# Shaping a minibinder against GemA

A histidine sits among the lysines and small hydrophobic residues of the first helix of GemA, a regulatory protein from Ferrovibrio. That helix is the main site considered here for a 71-residue minibinder.

Target sequence, possibly one domain of the protein: MAADRKKLIAAIHVAKNKKGISEDDYRAMLRNEFQVASSTDLAVPQLGALLTRINGGKRFREASGKAYVRKIFAVWGEMCRQGIPDSRNRTALLAFVKRMTNKDDPEWLTPAEGNRVIEALKDWQERALAKQAEATNAAAS

Starting binder: SPRFLRLFPGEDEAYEFIGDFLSRLKREMGVEQFTFEEFERYFDIVERLADRADSMEEFERYLERLVERAR

Folding the sequences together gives this model.
């Protein structure tokens, strides 16, 4: 027996909640990638594809369509070049984002959450640069 | 449309609510992820509770009892 359409819709929402996908991002996904306003407009194979899309999720594609996501990676990259985090490892950035927002993937941050992460990274960067400057001044004394 | 849909403004809202509740139930049971069979079983239970309920308040009371038994 084919999977029940209503159960697939519910499973999609279990997956959406697990991934922390905002309602706005979910609606945008339906409109942009599936050309529907509601998951109830999808046929069963399309519902399966949607569930797979959410479970597979985007994992730091070369470029995000969201400016604040791009900015998060840009600030992190700058901090790494300054020697501030111990590693350029993507896992460390993802852990920071998870702690701040309870979301595994920066792609699913709301603009407000994204700006909060950016400000937290910039605050960290400022404190670290101040420590580096202090150490340099002490050594010169 | 099923009787339980009368408790919701539309079909999307009803199935979205059930998905949200099952996410909560999973957490309360200490389960990282349901099997598909477990998911279908709890979905059917929730749908039956909604069909029995005369109001959203009564439905929510049934759901809270289910969570309490799962703990």
């Amino acid at each position: 027996m084919a999977a029940d359409r209503k159960k697939l819709i519910a499973a999609i929402h279990v997956a959406k909640n697990k991934k922390g996908i905002s309602e706005d991002d979910y609606r945008a996904m339906l409109r942009n990638e599936f050309q529907v306003a509601s998951s109830t407009d999808l046929a069963v194979p399309q519902l399966g594809a949607l569930l797979t899309r959410i479970n597979g999720g985007k994992r730091f594609r070369e470029a995000s369509g969201k400016a604040y996501v791009r900015k998060i990676f840009a600030v992190w990259g700058e901090m790494c070049r300054q020697g501030i985090p111990d590693s350029r490892n993507r896992t460390a950035l993802l852990a920071f984002v998870k702690r701040m927002t309870n979301k595994d993937d920066p792609e699913w941050l709301t603009p407000a959450e994204g700006n909060r992460v950016i400000e937290a990274l910039k605050d960290w960067q400022e404190r670290a640069l101040a420590k580096q400057a202090e150490a340099t001044n002490a050594a010169a004394s | 449309s099923p009787r339980f849909l009368r408790l919701f403004p539309g079909e999307d809202e009803a199935y979205e609510f059930i998905g949200d509740f099952l996410s909560r139930l999973k957490r309360e049971m200490g389960v990282e992820q349901f099997t598909f069979e477990e998911f279908e079983r709890y979905f059917d239970i929730v749908e039956r509770l909604a069909d029995r309920a005369d109001s959203m308040e009564e439905f929510e009371r049934y759901l809270e009892r289910l969570v309490e038994r799962a703990r």

All structures and binding effects here are computed, and it would take experiments to confirm them. Each variant is compared with the parent sequence, meaning the best design up to that point.

## Helix 3 and the loop before it

The first variant combines D12E, F39Q and D44E, and computed binding goes down. Neither it nor the starting binder settles into a reliable position on GemA, so there are no trustworthy contacts to explain the drop.

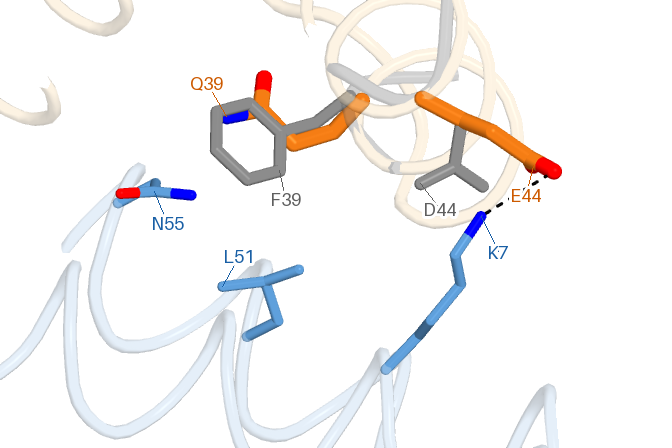
F39Q and D44E near target K7, L51 and N55, with the old binder overlaid on the new pose; old side chains are gray, new ones orange and target residues blue. The close-ups each come from a single predicted structure, whose polar contacts are dashed; the text follows the consensus of the predictions, so the two can differ.

With F34Y and D44E, the binder is predicted to bind more tightly, and both substitutions enter the parent sequence. A defined complex now appears. Binder E44 forms a salt bridge with target K7, plausibly helped by glutamate's longer reach, and loop residue Y34 makes a backbone-to-backbone hydrogen bond with target R61. That bond does not use the new hydroxyl, and neither substitution can be credited alone.

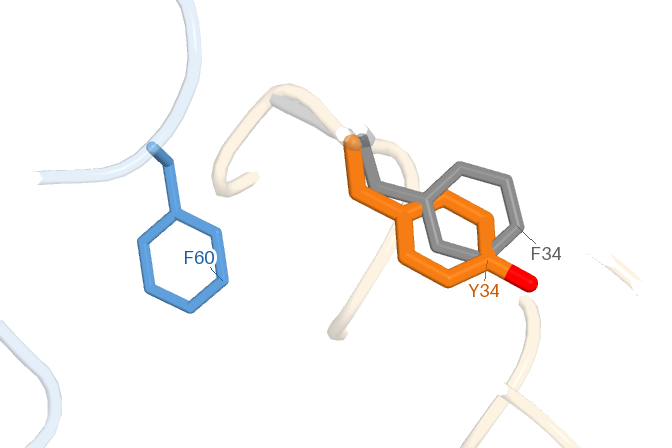
F34Y beside target F60, with the old binder overlaid on the new pose.

## Helix 2 and the neighboring face of helix 3

Y15R with E38D is far inferior by the score. In the parent sequence, Y15 lies against target K6 and I9, while E38 pairs with target R61 and R90. The variant has no dependable placement. Arginine probably suits this already positive surface poorly, and the shorter aspartate may also fall short of its partners.

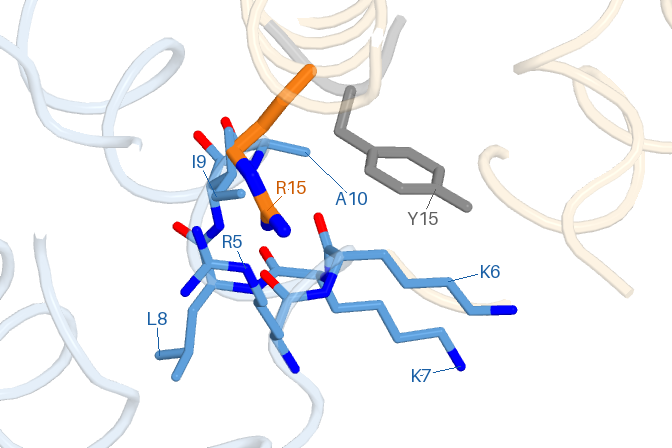
Y15R laid onto the earlier pose, next to target R5, K6, I9 and A10.

E16A leaves computed binding about the same, and is not kept. Binder E16 rests against target H13 and hydrogen bonds to target S39. Alanine keeps the first contact and loses the second, while binder D12 gains a hydrogen bond to the backbone of target T40. The S39 bond appears dispensable, or at least replaceable.

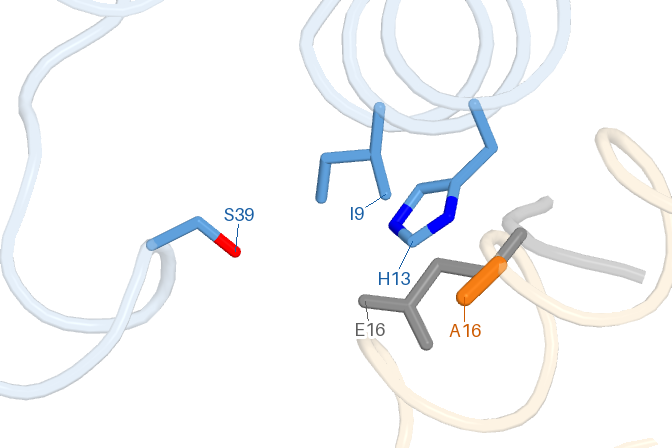
E16A with target I9, H13 and S39.

The pair E16T and E28N is also level by the score, so the parent sequence stands. Threonine touches target H13 and hydrogen bonds to it, in place of the bond to S39. Binder position 28 has no lasting contact in either form. Position 16 seems to accept small side chains that stay against the histidine.

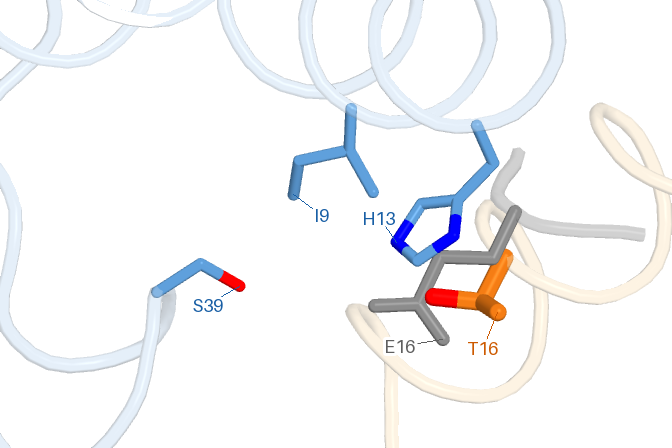
E16T with target I9, H13 and S39.

Combining L22F, E28R and E44N sends computed binding sharply down. Binder L22 only grazes target V14 and E28 has no stable partner, but E44 has its salt bridge to target K7, which neutral asparagine cannot reproduce. That may be why the docking becomes uncertain, although the bulkier F22 or the added positive charge could contribute.

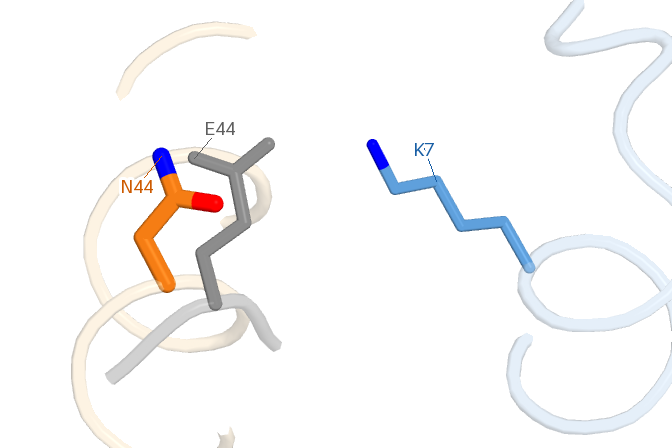
E44N laid onto the earlier pose, beside target K7.

A variant carrying D12R, F39R and R69D is predicted to bind much more weakly. Binder D12 normally pairs with target R5 and touches I9 and T40, while F39 covers target K7, A10, A11 and F60. Arginines here would turn attraction into repulsion and put a charge on a largely nonpolar patch. R69D removes a like-charge approach to target R88, but any benefit is hidden in a variant that no longer docks convincingly.

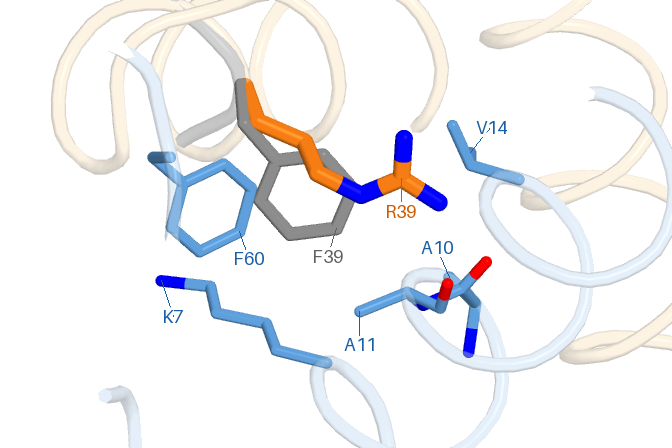
F39R laid onto the earlier pose, among target K7, A10, A11, V14 and F60.

Q33I plus F39Y is inferior by the score. In the parent sequence, Q33 hydrogen bonds to the backbone of target R59, lies against F60 and R61, and bonds to R61 through its own backbone. Isoleucine has no polar side chain to offer, and tyrosine brings a hydroxyl toward the alanine patch under binder F39. Either could account for the unreliable placement.

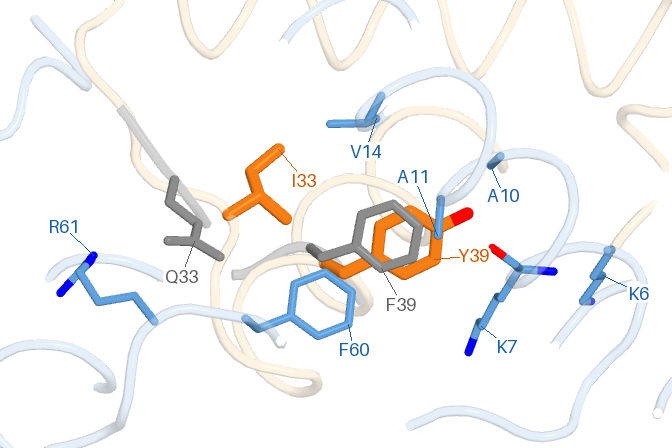
F39Y and Q33I laid onto the earlier pose, with target A10, A11, F60 and R61.

Computed binding goes down with E16P, F36L and Y42M. The model cannot place this variant with confidence. Binder F36 had been touching target A2 and F60, and Y42 had only brushed R88. Since alanine and threonine are tolerated at position 16, a reasonable suspect is proline's disruption of helix 2, though it is not tested alone.

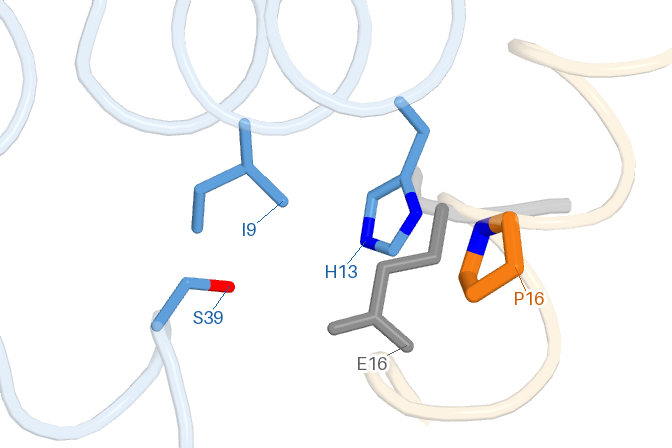
E16P with target I9, H13 and S39.

E40K, on its own, is predicted to bind far more weakly. Binder E40 both lies along target K7 and forms a salt bridge with it. With lysine there, no well-defined complex remains. Charge repulsion is the natural inference, and a single substitution makes it unusually clean evidence.

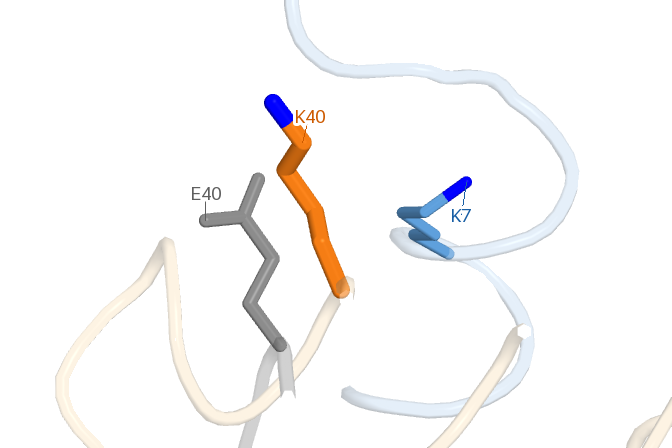
E40K beside target K7.

The variant with D12I and F43Y comes out inferior by the score. Isoleucine cannot keep the salt bridge from binder D12 to target R5. Binder F43 sits over target A10 and against K6 and K7, where an extra hydroxyl may fit poorly. The position on GemA becomes uncertain, so the two effects cannot be separated.

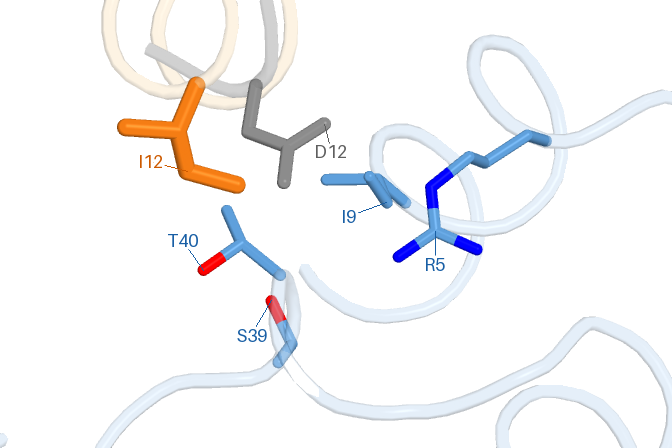
D12I with target R5, I9, S39 and T40.

## The rim of the interface and the binder's N-terminus

F36D raises computed binding and joins the parent sequence. The phenylalanine's contacts with target A2 and F60 disappear, and the aspartate finds no consistent partner. The binder shifts, and its Q33 loses the hydrogen bonds to target R59 and R61 and the contact with F60. Lost contacts do not explain a gain; perhaps the shifted position fits better, or the extra negative charge suits the basic surface.

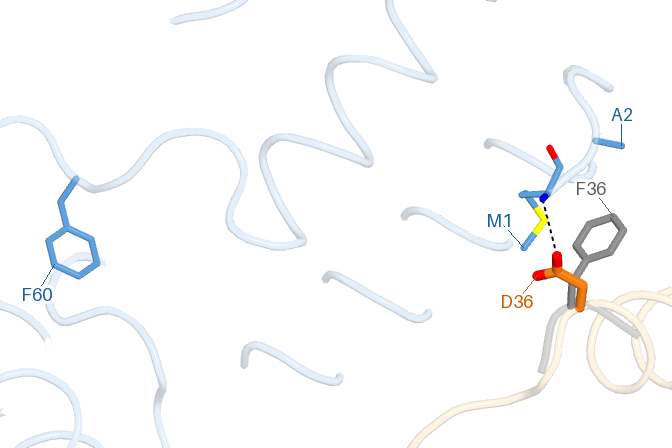
F36D with target M1, A2 and F60.

S1R together with L7G is predicted to bind much more tightly, and both are carried forward. Neither position touches GemA consistently, before or after, and binder E47 even loses a salt bridge with target K6. The contacts leave this result unexplained. An indirect effect on the binder's first helix is possible.

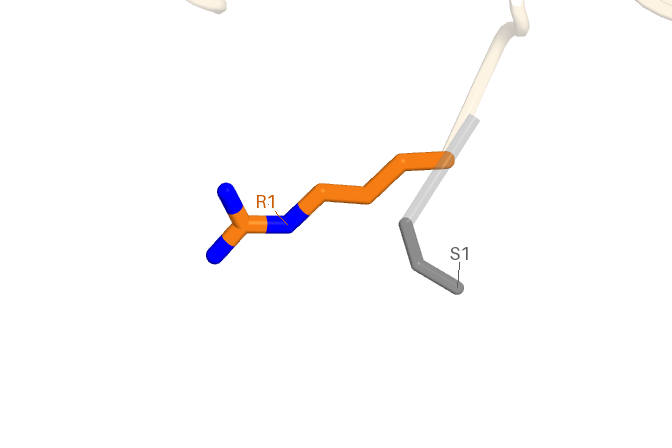
S1R, with no target residue close enough to be drawn.

## The binder's loop and helix 2 around target H13 to K18

With E16L, E32Q and Q33F, computed binding falls steeply. In the current parent sequence, E16 contacts target I9 and H13 and hydrogen bonds to S39, E32 just reaches target K18, and Q33 hydrogen bonds to that lysine. The variant removes two negative charges and the side chains making both bonds, which may be why it lacks a credible docking position.

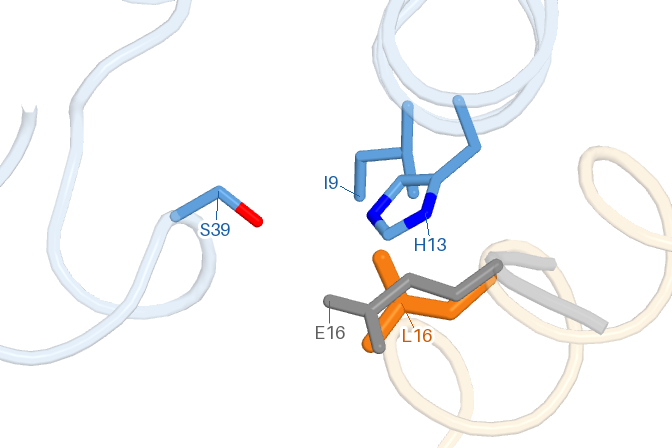
E16L with target I9, H13 and S39.

R1S, R24Y and K26A give a variant that is superior by the score and becomes the parent sequence. Positions 1 and 24 stay out of steady contact, and A26 gives up the lysine's faint touch on target V14. The gains appear elsewhere: binder S23 hydrogen bonds to target N17, and binder E32 forms a salt bridge with K18. Removing three positive charges plausibly eases the approach to this basic helix. The return to serine also suggests that R1 is not needed to retain the earlier gain.

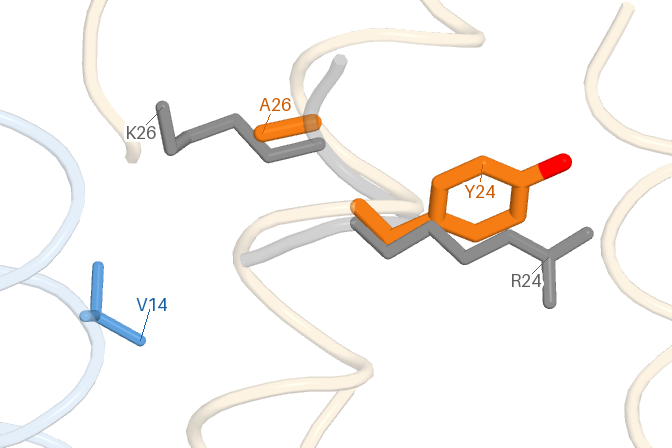
K26A and R24Y with target V14.

E32Y with Y34F is predicted to bind far more weakly. Binder Y32 still lies against target K18 but cannot form a salt bridge, and a new hydrogen bond from binder Q33 to that lysine apparently does not compensate. F34 also loses the tyrosine's slight contact with target V14, so the loss of charge may not be the whole cause.

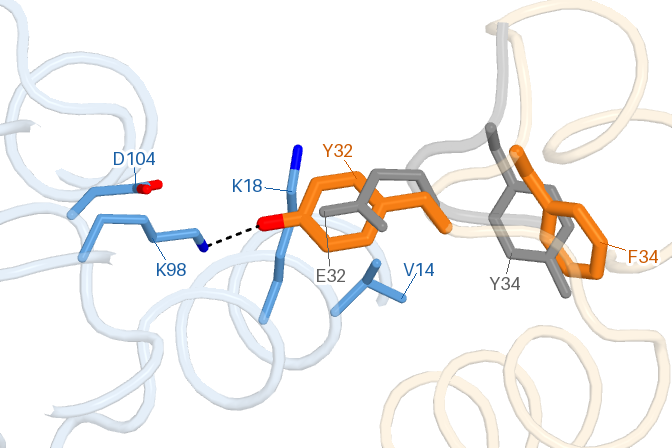
E32Y and Y34F with target V14, K18, K98 and D104.

Pairing Y34F with D36V makes computed binding drop sharply. Binder F34 again leaves target V14, V36 merely skims target M1, and binder E40 loses both its salt bridge and its close contact with K7. That loss fits the E40K result. Both recent variants with Y34F fare badly, which hints that the tyrosine matters, but neither isolates it.

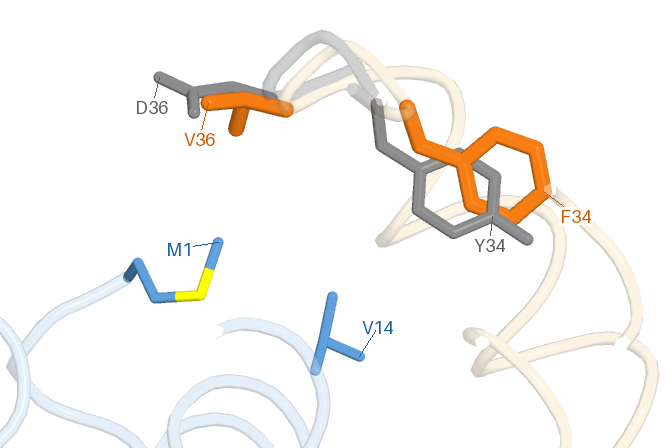
D36V and Y34F with target M1 and V14.

E16L with S23Y is far inferior by the score. Leucine keeps the glutamate's contacts with target I9 and H13. Binder Y23 lies against target N17 and K18 but loses the serine's hydrogen bond to N17, and the salt bridge from binder E32 to K18 goes too. The large ring may be crowding out these polar interactions, although leucine could share the responsibility.

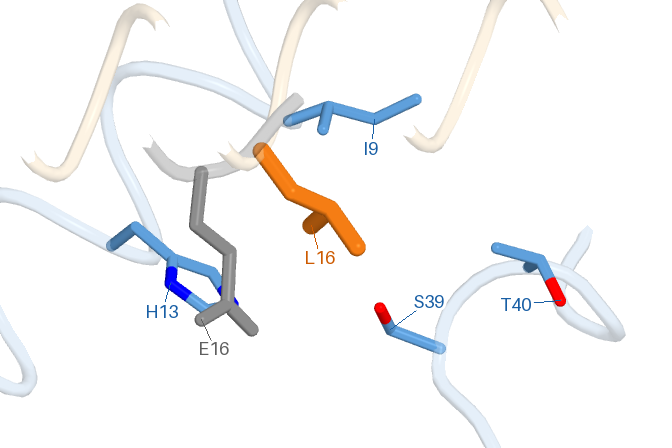
E16L with target I9, H13, S39 and T40.

## What GemA wants from a binder

The best design overall is the one produced by R1S, R24Y and K26A. It differs from the start by L7G, R24Y, K26A, F34Y, F36D and D44E, has a confidently modelled interface, and is predicted to bind much more tightly than the starting binder.

Final sequence: SPRFLRGFPGEDEAYEFIGDFLSYLAREMGVEQYTDEEFERYFEIVERLADRADSMEEFERYLERLVERAR

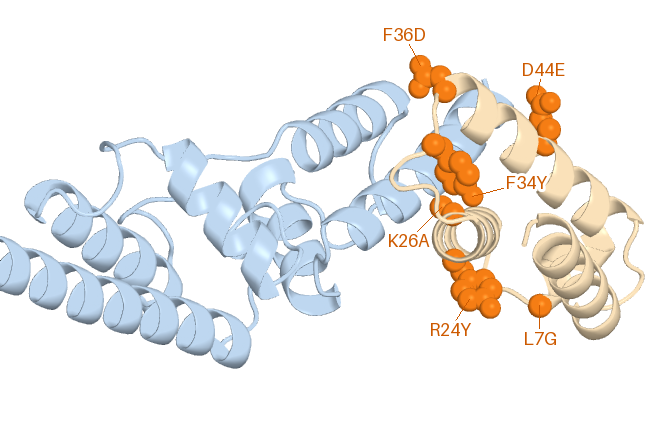
The final complex, with GemA in pale blue, the binder in pale orange and side chains that differ from the start as orange spheres.

The predictions favor acidic side chains along GemA's basic first helix. Binder D12 meets target R5, E11 meets K6, E40 and E44 share K7, and E32 meets K18. E40 has the most direct support, while E11 is inferred from the structure alone.

Between those charges, the models favor aromatic rings on the nonpolar surface: binder Y15 against target K6 and I9, F39 over A10, A11 and V14, and F43 against K6, K7 and A10. Compact polar residues suit the adjoining stretch, with binder D20 hydrogen bonding to target H13 and N17, S23 bonding to N17, and Q33 resting against K18. Binder position 16 tolerates glutamate, alanine or threonine. At the rim, aspartate is favored over phenylalanine at position 36, and Y34 is worth keeping.

The predictions argue against positive charge facing the helix, above all at binder position 40. With less certainty, because the substitutions come in groups, they also disfavor neutralizing the salt-bridging acids, making F39 or F43 more polar, putting proline or leucine at 16, and placing a bulky ring at 23.